Scientist: A methionine on the target lies within reach of two of the nanobody's loops. The target is a 4Fe-4S Wbl-type domain-containing protein from Streptomyces.

Its sequence is: MSRRDWRDQALCAQIDPDLFAPDVCNSATVREPKATCARCPVETTCLEDALTKELGLPPQMRSAIRGGKTPRERAAIDKTRHRPNAA

The starting nanobody is: DVQLVESGGGLVQAGGSLRLSCAASGFTVYHNNVYWGRQAPGKGREWVSGIKKGSDKTYYASSVKGRFTISRDNAKNTLYLQMNNLKPEDTALYYCATFIQSGHHPYYEYQYWGQGTQVTVSS

A model of the two together, with the target as the first chain:
């Protein structure tokens, strides 16, 4: 709990939360939530919050569209960022 | 208050078995995604196994699939990890964790984890 919560600026706070947690992520179900996130002043903050909390989790253990990205997309970003380095 | 308390760790020879327990309070293990992770000395945290909320669907990291089994006892509000055919590379601090939604929007989701239980596998 922070003194200044970035979530208070999220555009989706005034929208049905079920739109951001569809049962199936496909082109039809992700269209509106992704468009909303693209206009959101805290889009990047939301995405980074999700990536930090979900580090190492498979897509099946991630939830919702966060920062304009689906669980599958966030898992892919995570793999790209955290490839093991050669010694 | 959310609390996760792991137990069952110890020293075991390679090829041996251990069963870890995670006693949960302040939330219901059935209604939240719950998982085990581990952290070996000098390495980052590694996800091990999880159970999807509201279901019996289980998932495993490739490094432990076929050797480890995650289970949940909803009546005891407890998560388990049965570890068989243990290898020295399984040596780590094992912790259970959950995501809890504190509100009606997905971004009010918070992560909680326990202090962990040490598993040491000797060759």
């Amino acid at each position: 709990m922070s003194r200044r919560d970035w979530r208070d600026q999220a555009l989706c706070a005034q929208i049905d939360p079920d739109l951001f947690a569809p049962d199936v992520c496909n082109s039809a179900t992700v269209r509106e939530p992704k468009a909303t996130c693209a206009r959101c002043p805290v889009e990047t903050t939301c995405l980074e919050d999700a990536l930090t909390k979900e580090l190492g989790l498979p897509p099946q253990m991630r939830s919702a569209i966060r920062g304009g990205k689906t669980p599958r997309e966030r898992a892919a970003i995570d793999k790209t960022r955290h490839r093991p380095n050669a010694a | 208050d959310v609390q996760l308390v792991e137990s069952g760790g110890g020293l075991v020879q390679a090829g041996g078995s251990l069963r870890l327990s995670c006693a949960a309070s302040g939330f219901t293990v059935y209604h939240n995604n719950v998982y085990w992770g581990r952290q070996a000395p000098g390495k980052g945290r590694e996800w091990v196994s999880g159970i999807k909320k509201g279901s019996d669907k289980t998932y495993y990291a490739s490094s432990v699939k076929g050797r480890f089994t995650i289970s949940r006892d909803n009546a005891k509000n407890t998560l388990y990890l049965q570890m068989n055919n243990l290898k020295p590379e399984d040596t780590a601090l094992y912790y259970c964790a959950t995501f809890i939604q504190s509100g009606h929007h997905p971004y009010y989701e918070y992560q909680y984890w326990g202090q962990g239980t040490q598993v040491t596998v000797s060759s």

Colleague: That is target M61, met by CDR1 and CDR2. Numbering runs sequentially along each chain, with no antibody scheme. All structures and outcomes here are computed, and no experiment supports them.

Scientist: The first step pairs N to I at position 33 with P to A at position 106. Binder N33 touches target M61 and hydrogen-bonds to its backbone, while P106, in CDR3, rests against target A64. What happens?

Colleague: Predicted affinity is about the same, so the start remains the reference, the design each step builds on and is compared with. I33 touches M61 without the hydrogen bond, and A106 only grazes the target. The pose shifts, costing binder H105 and Y107 their hydrogen bonds to target C12 and R7. The contacts don't explain why these losses are tolerated.

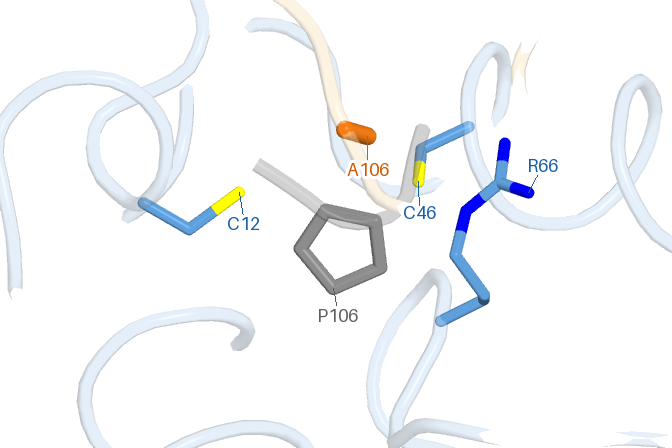
P to A at position 106 near target C12, C46 and R66, with the old binder laid onto the new pose, the old side chain gray, the new orange and target residues blue. Throughout, dashed lines are the polar contacts of just the one model drawn; the description keeps to bonds found in a majority of the models.

Scientist: What about P to F at position 106, again giving up the proline beside target A64?

Colleague: Predicted affinity holds steady. The ring reaches target S63 and R66 as well as A64, so there seems to be room for bulk but little reward.

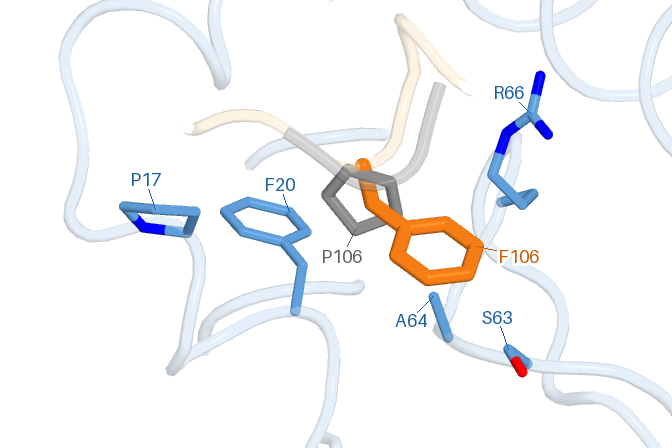
P to F at position 106, with target P17, F20, S63, A64 and R66.

Scientist: In CDR3, Q111 just brushes target K53. How does Q to E at position 111 fare?

Colleague: There is no real change in predicted affinity. The glutamate also only brushes K53, forming no salt bridge despite the opposite charges. Binder Y107 trades target A13 for W6.

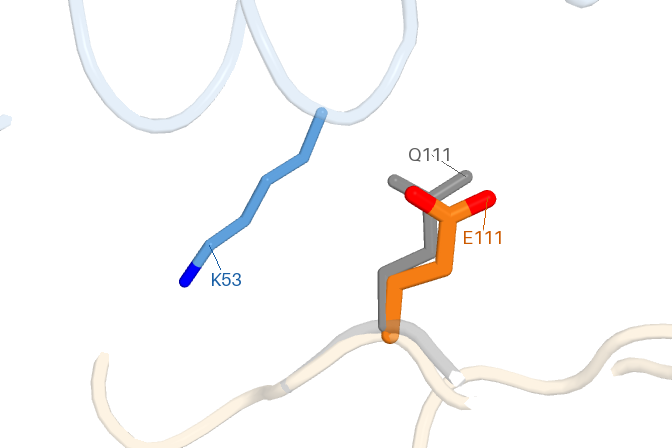
Q to E at position 111, with target K53.

Scientist: F99, also in CDR3, lies against target K53 and L57. What does F to V at position 99 do?

Colleague: It leaves predicted affinity about level. Valine hardly reaches L57, but binder E109 gains a salt bridge with target R66 and binder Y107 meets target W6, perhaps offsetting the lost packing.

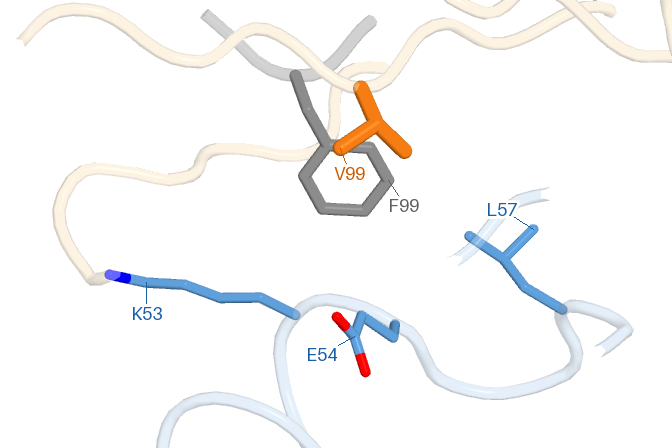
F to V at position 99, with target K53, E54 and L57.

Scientist: And Q to D at position 111, where the glutamine skims target K53?

Colleague: Predicted affinity hardly moves, and the start is still the reference. Aspartate makes no lasting target contact, so its charge probably goes unused.

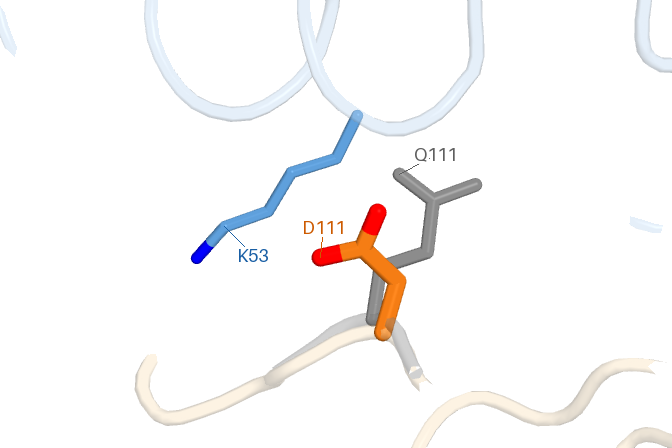
Q to D at position 111, with target K53.

Scientist: Y35, in CDR1, leans on target L57. What comes of Y to W at position 35?

Colleague: Predicted affinity increases, and this becomes the reference. W35 spans both L57 and M61, while binder F99 adds contact with target E54. The larger ring probably shields more of these two hydrophobic side chains from water.

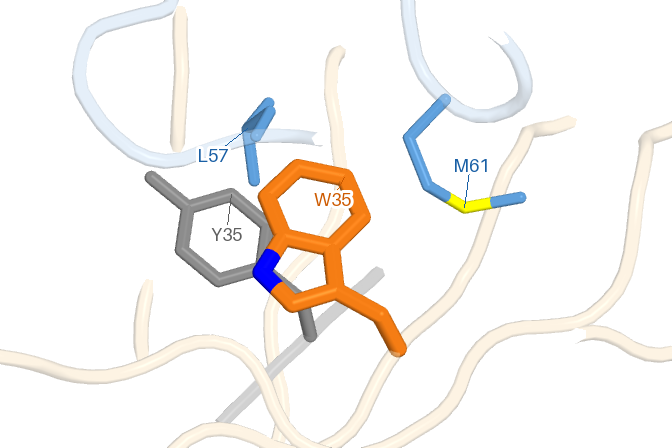
Y to W at position 35, with target L57 and M61.

Scientist: The next step combines Y to M at position 107 with Q to L at position 111. In CDR3, Y107 touches target R7, A10 and C12, its backbone hydrogen-bonded to R7, and Q111 still skims target K53. What is the result?

Colleague: An increase in predicted affinity, so both replacements carry forward. M107 keeps those contacts and adds target A13, and L111 settles against K53. Flexible methionine may fit this surface better, and leucine may suit the lysine's hydrocarbon stem, but neither can be credited alone.

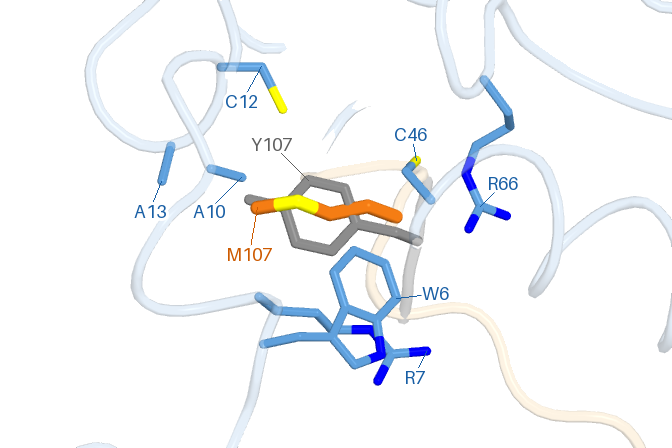
Y to M at position 107, with target W6, R7, A10, C12 and A13.

Scientist: K52, in CDR2, hydrogen-bonds to the backbone of target Q60. What follows from K to G at position 52?

Colleague: Predicted affinity stays much the same, and the reference keeps its lysine. Glycine loses the bond and only grazes target M61, while binder H105 swaps target A13 for F20. That bond may contribute little.

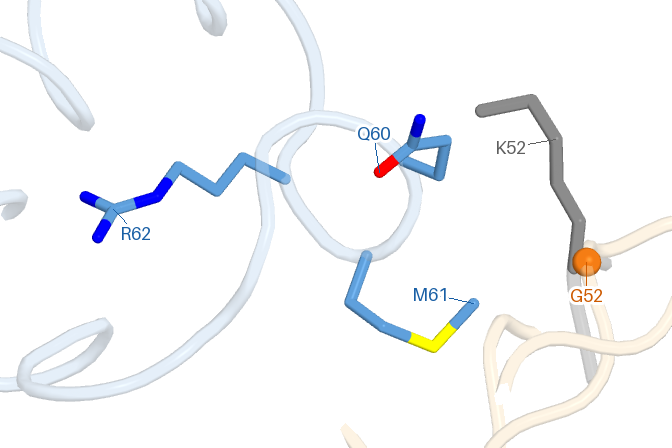
K to G at position 52, with target Q60, M61 and R62.

Scientist: Now take N to M at position 33 with F to D at position 99. Binder N33 bonds to the backbone of target M61, and F99 contacts target K53, E54 and L57.

Colleague: Predicted affinity decreases sharply, and neither is kept. M33 touches M61 without the hydrogen bond, D99 scarcely reaches K53, and binder W35 loses M61. A carboxylate near acidic E54 and hydrophobic L57 is a plausible cause, though this step cannot separate the two replacements.

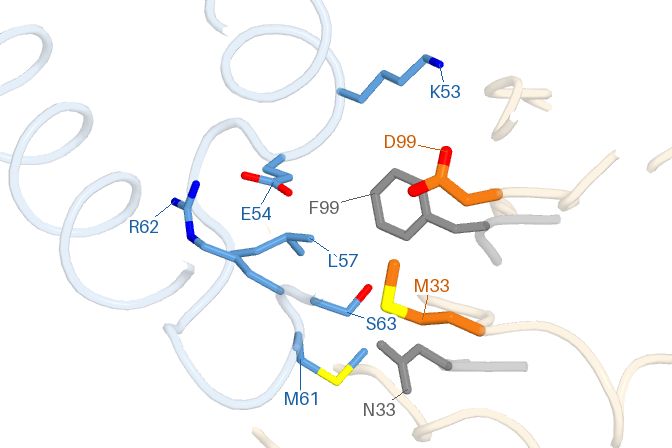
N to M at position 33 and F to D at position 99, with target K53, E54, L57 and M61.

Scientist: I51, in CDR2, has only glancing contact with target M61. What about I to V at position 51?

Colleague: Predicted affinity is essentially unchanged. Valine makes the same marginal contact, so the missing carbon probably does little at the interface.

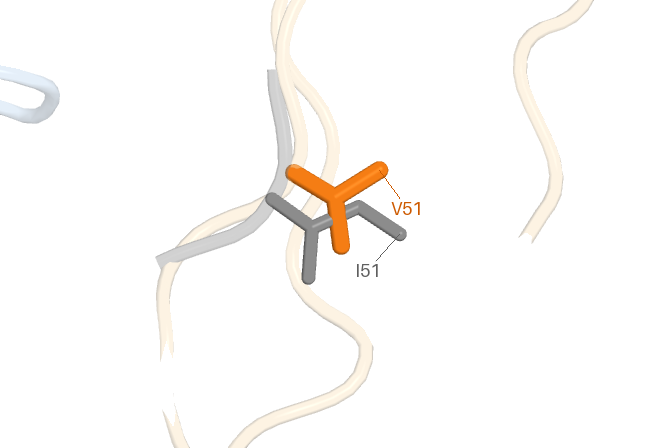
I to V at position 51, with no target residue close enough to draw.

Scientist: How about F to L at position 99, replacing the ring against target K53, E54 and L57?

Colleague: Here predicted affinity increases, and L99 joins the reference. Leucine keeps only K53, binder E109 forms a salt bridge with target R66, and binder H105 exchanges target A13 for F20. A smaller side chain may let CDR3 settle differently. Valine allows the same bridge without a gain, so retaining K53 may matter, although that step uses an earlier reference.

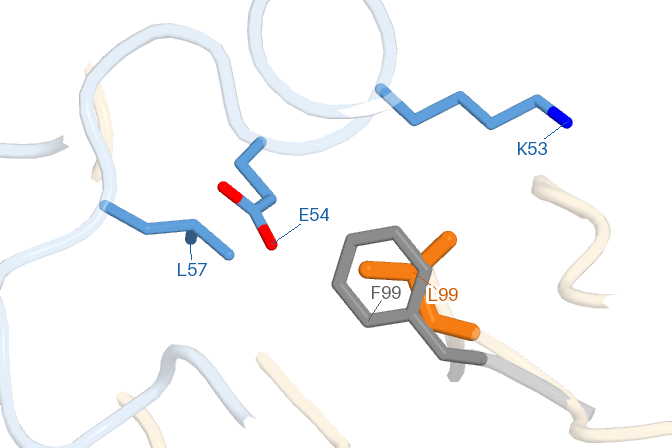
F to L at position 99, with target K53, E54 and L57.

Scientist: Consider Y to V at position 59 with P to D at position 106. Y59, in CDR2, covers target Q60 and M61, and P106 now touches target F20 and A64.

Colleague: The decrease in predicted affinity is large, so the reference stands. V59 touches target P58 and Q60 but misses M61, D106 keeps only A64, and binder K52 loses its bond to Q60. Uncovering M61 or placing a charge by hydrophobic F20 could each be responsible.

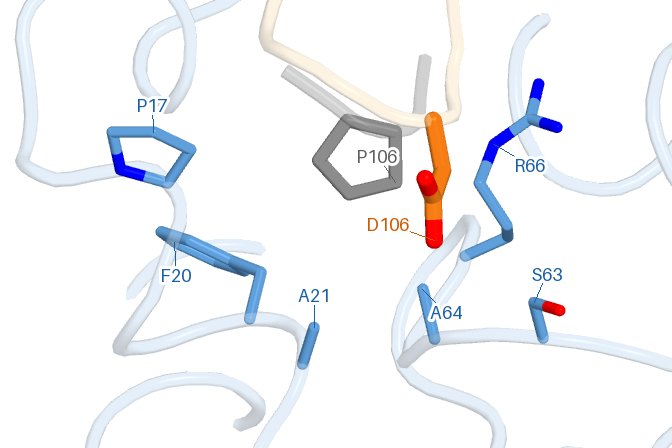
P to D at position 106, with target P17, F20, A64 and R66.

Scientist: E109, in CDR3, bridges to target R66, sits near the like charge of target E54, and hydrogen-bonds through its backbone to target K53. What does E to D at position 109 give?

Colleague: Roughly the same predicted affinity. D109 keeps the bond and bridge and adds a salt bridge with K53, but now lies near target D49. Repulsion there may cancel the benefit.

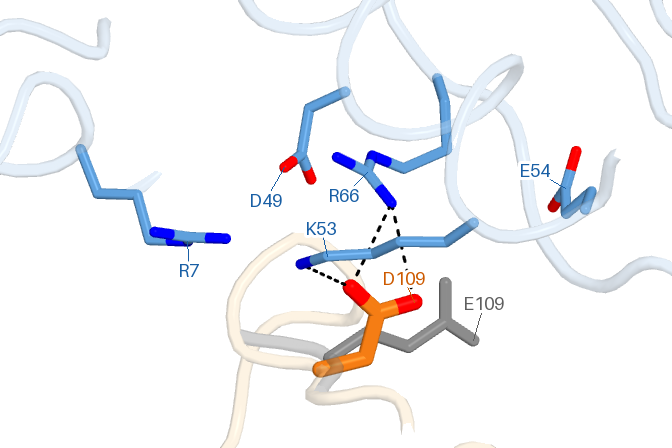
E to D at position 109, with target D49, K53, E54 and R66.

Scientist: And N to R at position 33, where asparagine touches target M61 and bonds to its backbone?

Colleague: Predicted affinity remains level. Arginine preserves both interactions, which may be why, although binder K52 loses its bond to target Q60.

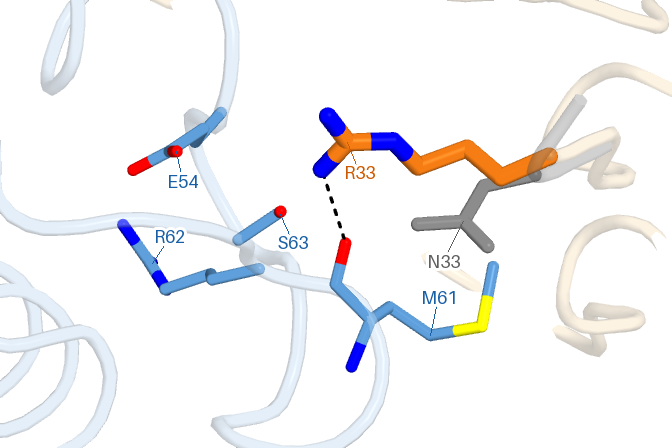
N to R at position 33, with target E54, M61, R62 and S63.

Scientist: Y110, in CDR3, lightly brushes target R7 and K53. What happens with Y to H at position 110?

Colleague: Little changes in predicted affinity. Histidine has no persistent target contact, and binder H105 leaves target F20. Position 110 appears peripheral.

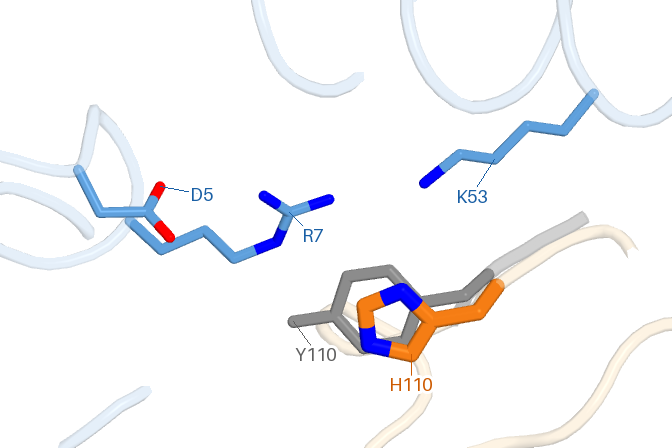
Y to H at position 110, with target D5, R7 and K53.

Scientist: What of Y to F at position 59, where tyrosine lies over target Q60 and M61?

Colleague: Predicted affinity is similar. Phenylalanine keeps both contacts, suggesting the hydroxyl is dispensable. Binder H105 again loses target F20 at no evident cost.

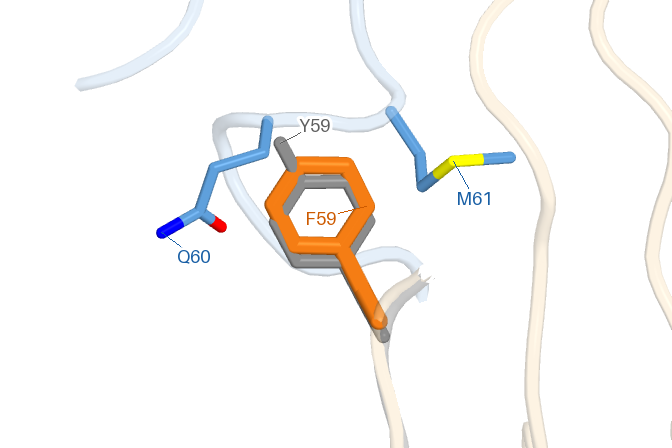
Y to F at position 59, with target Q60 and M61.

Scientist: Y108, in CDR3, rests on target R7. How does Y to D at position 108 turn out?

Colleague: It makes no clear difference to predicted affinity. Aspartate hardly reaches R7, and binder M107 loses target A10. Binder H105 gives up packing against target C12 and F20 but gains A13 and a hydrogen bond to the backbone of I15, possibly compensating.

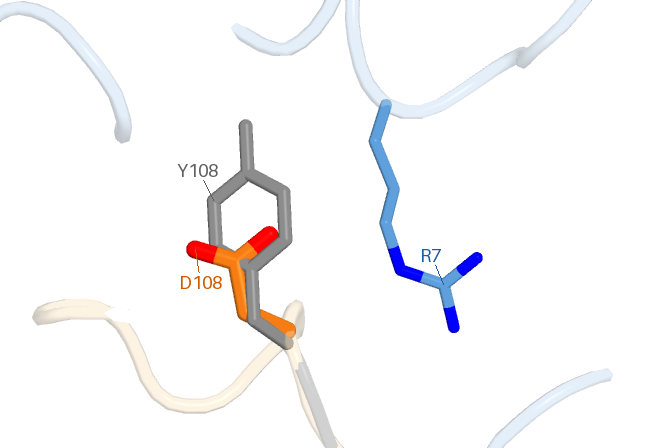
Y to D at position 108, with target R7.

Scientist: Which design is best overall?

Colleague: The one carrying W35, L99, M107 and L111. Its predicted affinity increases greatly over the start, with moderate confidence in the modelled interface.

Its sequence is: DVQLVESGGGLVQAGGSLRLSCAASGFTVYHNNVWWGRQAPGKGREWVSGIKKGSDKTYYASSVKGRFTISRDNAKNTLYLQMNNLKPEDTALYYCATLIQSGHHPMYEYLYWGQGTQVTVSS

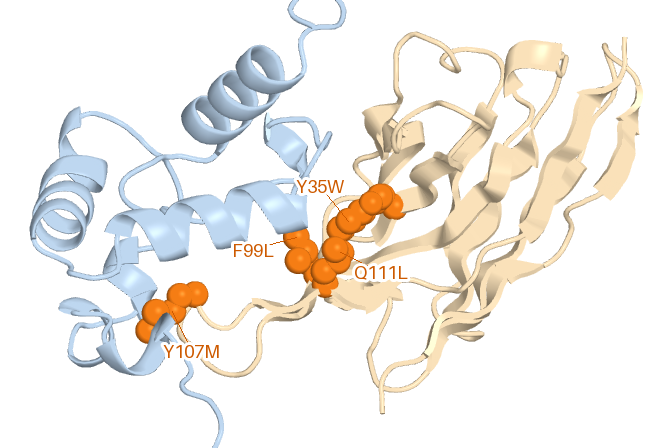
The whole final complex, target pale blue and binder pale orange, with side chains that differ from the start as orange spheres.

Scientist: So what does this target want from a binder?

Colleague: The predictions favor aromatic cover over target L57, P58, Q60 and M61, supplied by binder W35, framework W47 and either Y or F at position 59. Beside target K53 they favor leucine at position 99. They also favor L111 there together with M107 against target R7, A10, C12 and A13, though only the pair has been assessed. An acidic residue at position 109 can pair with target R66, and binder H105 and P106 cover the surface around target P17 and F20.

Positions 51, 52, 108 and 110 tolerate the replacements tried, and adding acids near target K53 or R7 brings no predicted gain. The combinations to avoid are M33 with D99 and V59 with D106. Each puts aspartate where a nonpolar residue had packed, and each loses some cover over target M61.